Q: The target is dipicolinate synthase subunit B from Erysipelotrichaceae.

Target sequence: MNKKKILFGICGSFCNHRQVLSELYWLQQDHDITFVLSECVRTSSTRFFRKEEFRSELEKLSDHPIIDSIVESEKIGPAKAHDLMVIAPATANTVSKLANGIYDGSVTLAAKAMLRNERPVLIGMSTNDFIGASGANLLRLSARKHIYLVPMYQDDPLHKPRSVTSRWDLLKEALDAALQEKQLQPVFTETAP

Starting minibinder: SKIEKIAKKLKFKDYEELRKFLHPLMREAKKEGSEKAWDIYYKIFKILYKKFKEQLKKKEKKQ

Folding the sequences together gives this model.
């Protein structure tokens, strides 16, 4: 397997970070990962992780400095050093900005650079308003070339009828498919068992 | 610990087999959602991941 250079964008869907972190252990075995943090992730401590604790966990998985500012993120486009970007989790806010051409943060600017370089961007959506504005924005974004999705499901259809999240247990497979310019199917799955 | 004893008996061919073994446990921790469930998952994860990584390093030295 050829080792690929992956930008890994992490947004503020904090309840998903434990699953994503677990999957990163598998991804870092196959790939050279550089992390990009949204402002919310850089600055927030939650009941799931203290911000310093989370940053320390990511540093164990990468030999590269974490990118968490616009100044650092601006270097990604000209460098053309990365084969694929993952955004996992991607929040409604991040997807809305990308769908509307707003690139005012580390993650959104990195994604812009990757798309301008015609390289794949894999999006793992997690949102409580998918039946609504965020789903509309994701679908508009996904119509663009080079956008691929981690398969999604309704995580609590009875109590959270507008919510979807990504099958994080399929993150590796979705990434491998996107590296080949293929969308892992099916995009919408049943609730995991 | 009891978890450590069980972990020492488990053998995995490669990281993919280990990943597939751990996925149901991760899904159960997510489903339950408690801090205790996540602590148990990550304890098992760390023991198995560390053990397997050490086994791979021993194989590389023998070659």
């Amino acid at each position: 397997m050829n080792k690929k250079k992956i930008l890994f964008g992490i947004c503020g869907s904090f309840c998903n970070h434990r699953q994503v972190l677990s999957e990163l252990y598998w991804l870092q075995q196959d790939h050279d990962i550089t992390f990009v943090l949204s402002e919310c992730v850089r600055t927030s401590s939650t009941r799931f992780f203290r911000k310093e604790e989370f940053r320390s966990e990511l540093e164990k998985l990468s030999d590269h400095p974490i990118i968490d500012s616009i100044v650092e993120s601006e270097k990604i486009g000209p460098a053309k050093a990365h084969d694929l970007m993952v955004i996992a989790p991607a929040t409604a806010n991040t997807v809305s900005k990308l769908a509307n051409g707003i690139y005012d943060g580390s993650v959104t600017l990195a994604a812009k650079a990757m798309l301008r370089n015609e390289r794949p961007v894999l999006i793992g959506m997690s949102t409580n308003d998918f039946i609504g504005a965020s789903g509309a924005n994701l679908l508009r974004l996904s119509a663009r070339k080079h956008i691929y999705l981690v398969p999604m499901y309704q995580d609590d259809p009875l109590h959270k009828p507008r919510s979807v999240t990504s099958r994080w247990d399929l993150l590796k497979e979705a990434l491998d498919a996107a590296l080949q310019e293929k969308q892992l199917q099916p995009v919408f799955t049943e609730t995991a068992p | 610990s009891k978890i450590e004893k069980i972990a020492k008996k488990l053998k995995f061919k490669d990281y993919e087999e280990l990943r597939k073994f751990l996925h149901p446990l991760m899904r159960e921790a997510k489903k339950e959602g408690s801090e205790k469930a996540w602590d148990i998952y990550y304890k098992i994860f760390k023991i198995l991941y560390k053990k397997f990584k050490e086994q791979l390093k021993k194989k590389e030295k023998k070659q």

A: All structures and binding outcomes here are computed predictions, not assay measurements.

Q: What does K30E do? The binder's Lys30, in helix 2, rests against target Gln19.

A: Predicted affinity increases, and this candidate becomes the reference, the design on which further substitutions are made. Glu30 touches and hydrogen-bonds to target Tyr153. That bond may explain the gain, since a carboxylate is a good acceptor for a tyrosine hydroxyl, though contacts also shift elsewhere.

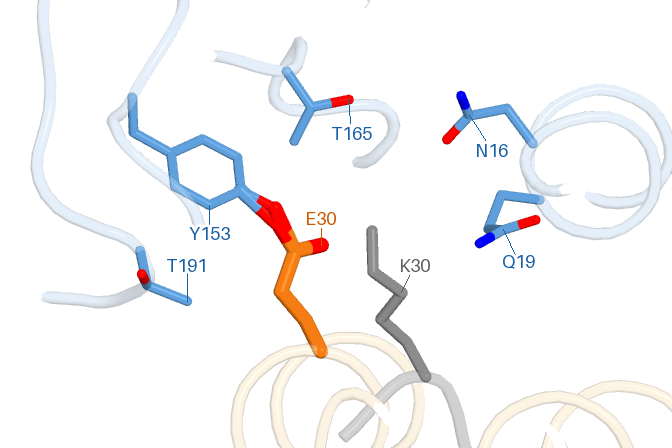
K30E is shown with target Gln19 and Tyr153, with the old side chain gray, the new one orange and target residues blue. Each close-up shows one of several predicted models, with close polar atoms joined by dashes; the text goes by what most predictions agree on, which may be fewer bonds.

Q: And Y49L? Tyr49, in binder helix 3, lies against target Tyr25 and Trp26 and hydrogen-bonds to Gln28 and Gln29.

A: The prediction is essentially unchanged, so the reference stays. Leu49 keeps only the contact with target Trp26, suggesting that nonpolar contact there matters more than the hydrogen bonds.

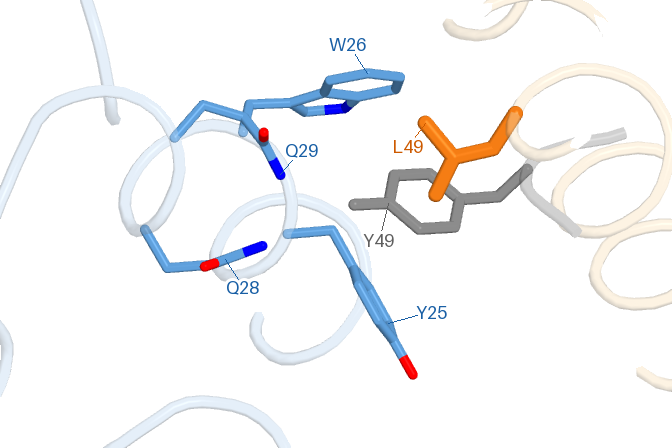
Y49L is shown with target Tyr25, Trp26, Gln28 and Gln29.

Q: Binder Trp38, also in helix 3, touches target Gln19. What happens with W38S?

A: It comes out level with the reference and is not kept. The small serine hardly reaches target Arg18 and Gln19, so the large ring appears dispensable.

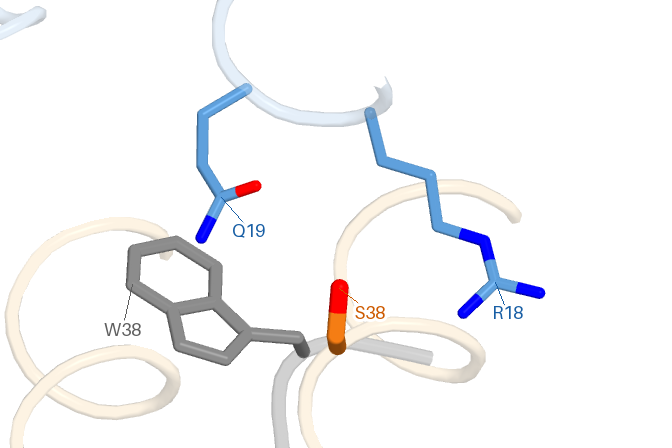
W38S appears beside target Arg18 and Gln19.

Q: How about L22W, where the binder's helix 2 leucine sits against target Trp26?

A: The modelled interface deteriorates sharply. Trp22 still touches target Trp26, and the contacts do not explain so large a drop. Possibly the bulky ring fits poorly in a space suited to leucine.

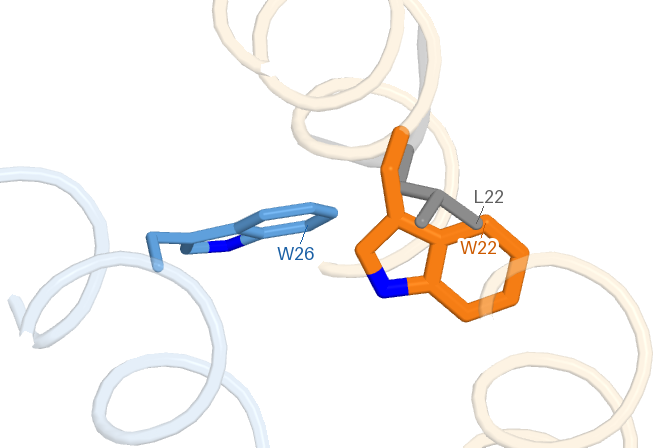
L22W is drawn with target Trp26.

Q: Y49F removes the hydroxyl from binder Tyr49, the residue that hydrogen-bonds to target Gln28 and Gln29. What follows?

A: Predicted affinity holds steady, and the reference keeps tyrosine. Phe49 lacks those bonds but still lies against target Tyr25 and Trp26, again suggesting that the hydroxyl contributes little.

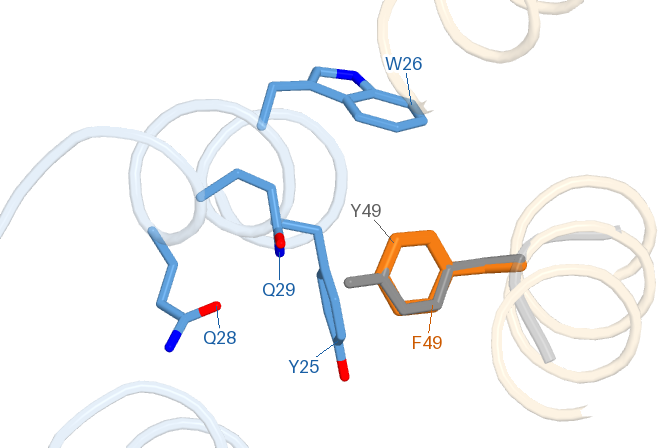
Y49F appears with target Tyr25, Trp26, Gln28 and Gln29.

Q: Binder Arg19, in helix 2, touches target Trp26 and Lys172 and forms a salt bridge with Glu173. What does R19A do?

A: It is computed to be unfavorable. Ala19 retains only the contact with target Trp26. The likely cost is the loss of a long, positive side chain that reaches the target's glutamate.

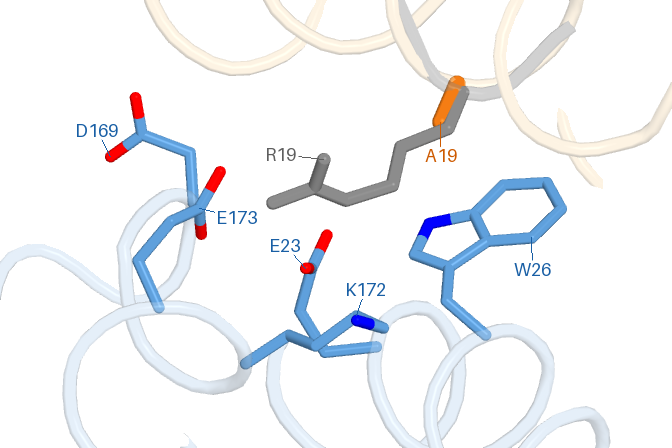
R19A is shown with target Trp26, Lys172 and Glu173.

Q: And R27Y? Arg27, in binder helix 2, pairs with target Asp169, touches Ala192 and sits near the similarly charged Arg167.

A: The candidate is neither ahead nor behind in the prediction, so arginine stays. Tyr27 hydrogen-bonds to target Asp169 and the backbone of Trp168 and Asp169, and touches Ala192 and Pro193. Binder Met26 loses contacts, however, which may offset these gains.

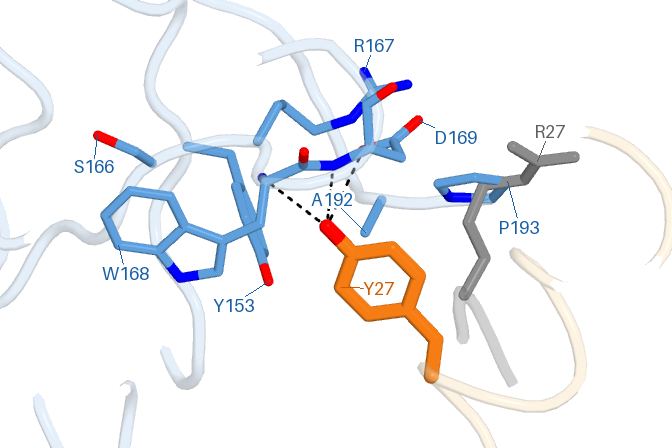
R27Y is drawn among target Arg167, Trp168, Asp169, Ala192 and Pro193.

Q: What about Y15K? The binder's Tyr15, in helix 2, leans on target Trp26 and Gln29.

A: Predicted affinity decreases. Lys15 reaches both residues and adds a salt bridge to target Asp30. An aromatic ring probably suits the target's tryptophan better, and the new charge pair seems not to compensate.

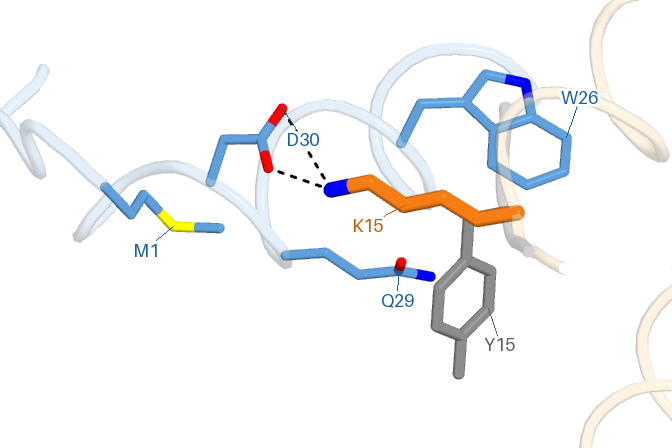
Y15K is shown with target Trp26, Gln29 and Asp30.

Q: How does Y49N fare, replacing the binder ring beside target Tyr25 and Trp26?

A: It comes out behind in the prediction. Asn49 touches only target Tyr25, and binder Glu30 loses its hydrogen bond to target Tyr153. Leucine and phenylalanine both keep contact with target Trp26, so this position seems to need a hydrophobic group that reaches it.

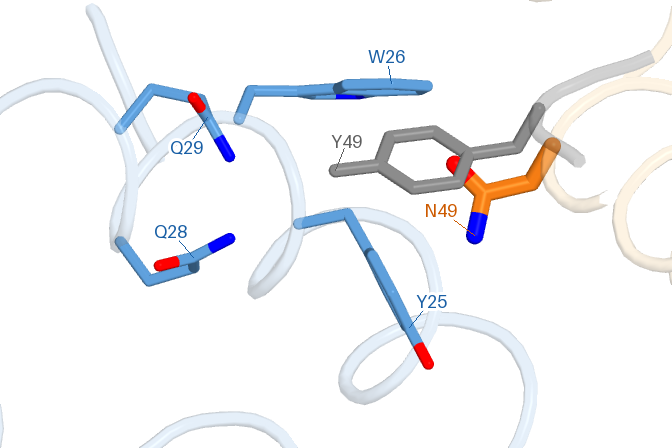
Y49N is drawn with target Tyr25, Trp26, Gln28 and Gln29.

Q: Binder Lys31, in helix 2, only grazes target Ala192. What comes of K31R?

A: It is computed to be neutral and is not carried forward. Arg31 touches target Pro193 and hydrogen-bonds to its backbone, but a contact at the very end of the target chain may be worth little.

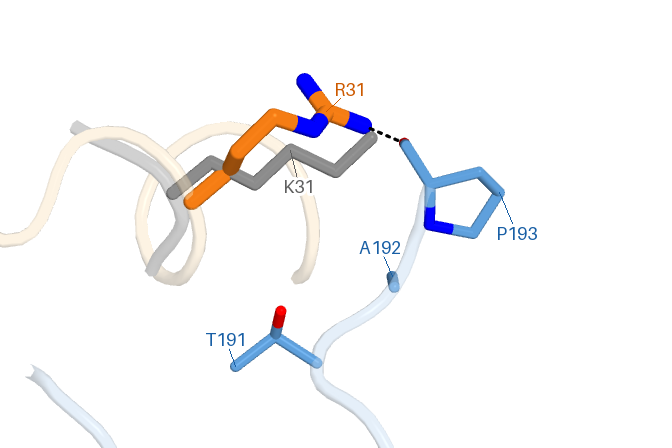
K31R appears with target Thr191, Ala192 and Pro193.

Q: And R19I, at the binder arginine that meets target Trp26, Lys172 and Glu173?

A: The modelled interface deteriorates. Ile19 touches only target Trp26, and binder Tyr15 loses its contact with that ring. Like alanine, isoleucine cannot form the salt bridge, which suggests that nonpolar bulk does not replace arginine's charge and reach.

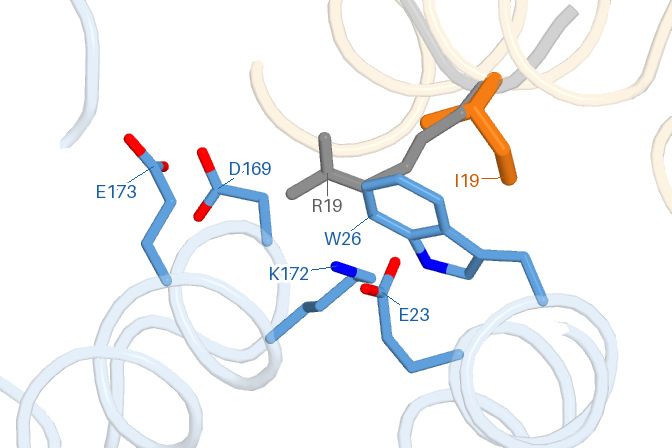
R19I is shown with target Trp26, Lys172 and Glu173.

Q: Binder Asp39, in helix 3, forms a salt bridge with target Arg18. What does D39N change?

A: Predicted affinity stays about the same, and the reference stands. Asn39 hydrogen-bonds to the same arginine, perhaps making up for the lost charge pair.

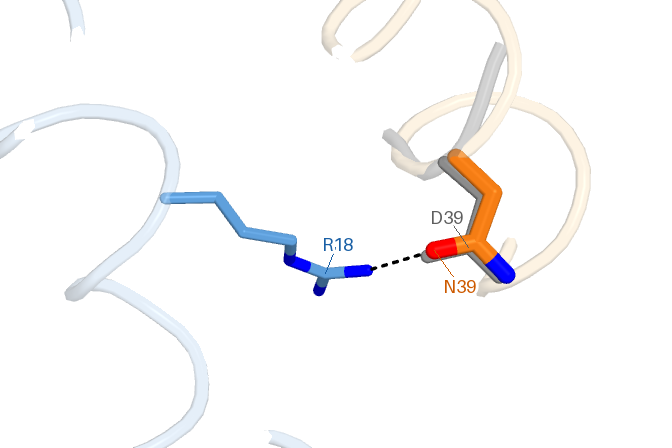
D39N is drawn beside target Arg18.

Q: What if D39L puts a nonpolar side chain in place of that salt bridge?

A: This candidate also comes out level in the prediction and is set aside. Leu39 rests against target Arg18, which apparently accepts charged, polar or nonpolar contact from this position.

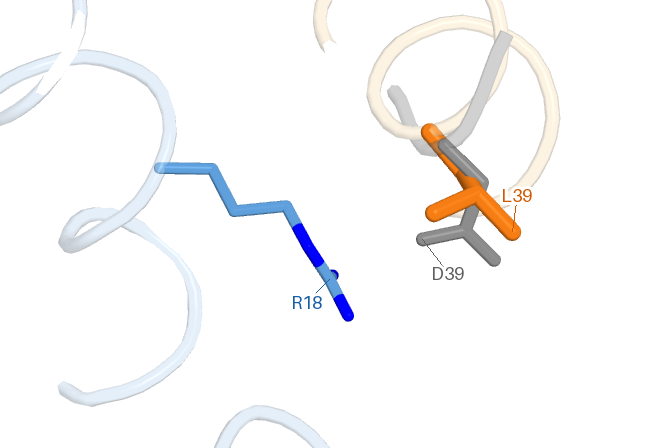
D39L is shown next to target Arg18.

Q: What about P24K? Pro24, in binder helix 2, has no consistent contact with the target.

A: The modelled interface improves, and the reference now carries both K30E and P24K. Lys24 has no lasting target contact either, but binder Glu35 gains a backbone hydrogen bond with target Arg18, binder Trp38 touches that arginine, and binder Tyr42 reaches target Phe49. Proline disrupts helical hydrogen bonding, so replacing it may steady the helix and help seat the binder.

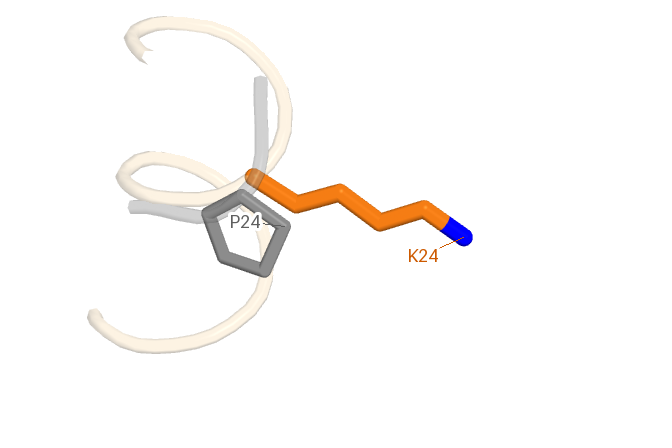
P24K is shown with no target residue near enough to draw.

Q: Binder Glu35, in helix 3, has that backbone bond and a salt bridge with target Arg18, and touches target Phe48. How does E35F do?

A: The prediction hardly moves, so glutamate stays. Phe35 lies against both target residues, possibly trading polar bonds for nonpolar contact of similar value.

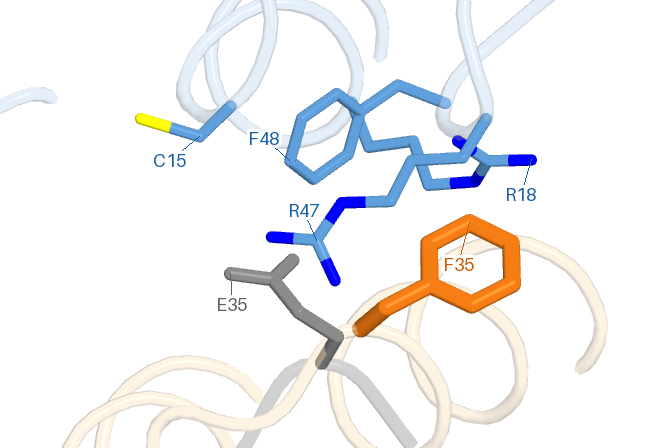
E35F appears with target Arg18, Arg47 and Phe48.

Q: And R27M? In this reference, binder Arg27 is in steady contact only with target Ala192.

A: Predicted affinity decreases greatly. Met27 merely brushes target Gln19, Tyr153 and Ala192. Binder Met26 loses contact with target Glu23 and Asp169, and binder Tyr15 with target Gln29. Tyrosine, tolerated in the earlier reference, also costs Met26 contacts but adds its own, so position 27 may need a large side chain with a polar tip that stays engaged.

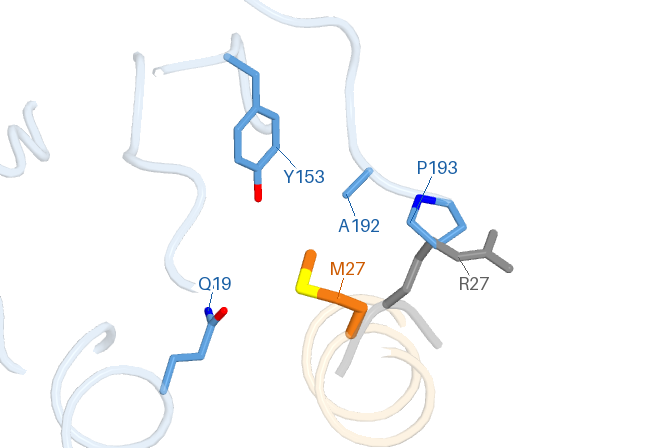
R27M is drawn with target Gln19, Tyr153, Ala192 and Pro193.

Q: Binder Trp38 now touches target Arg18 and Gln19. What does W38L do?

A: It is computed to be neutral, leaving the reference in place. Leu38 keeps only the contact with target Gln19. As with serine, the ring seems to add little.

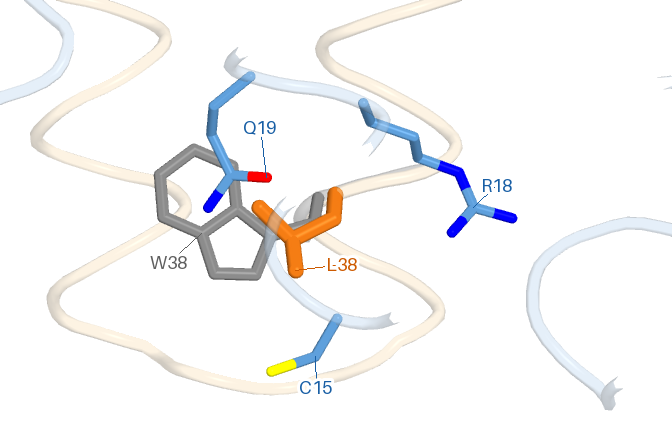
W38L is shown with target Cys15, Arg18 and Gln19.

Q: Which design is best overall?

A: The one carrying K30E and P24K, which comes out ahead of the start in the prediction and has a confidently modelled interface.

Final sequence: SKIEKIAKKLKFKDYEELRKFLHKLMREAEKEGSEKAWDIYYKIFKILYKKFKEQLKKKEKKQ

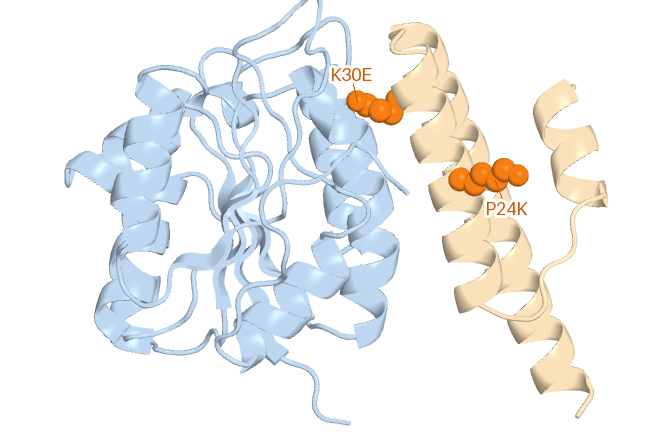
The final complex is shown with the target pale blue, the binder pale orange and the K30E and P24K side chains as orange spheres.

Q: What does this target want from a binder?

A: The predictions favor a hydrophobic cluster around target Trp26, formed by binder Tyr15, Leu18, Leu22, Phe45 and Tyr49. They prefer tyrosine to lysine at 15 and strongly prefer leucine to tryptophan at 22. Position 49 accepts tyrosine, phenylalanine or leucine, while asparagine is disfavored.

Along helix 2, they favor arginine at 19 to pair with target Glu173, and glutamate at 30 to hydrogen-bond with target Tyr153. Position 27 suits arginine or tyrosine. They argue against alanine or isoleucine at 19, methionine at 27, and proline at 24, where lysine does better without steady target contact.

In helix 3, binder Tyr41 and Tyr42 hydrogen-bond to target Ser22 and Glu57, respectively, though no substitution tests them. Binder positions 35, 38 and 39, facing target Arg18, appear tolerant of quite different side chains.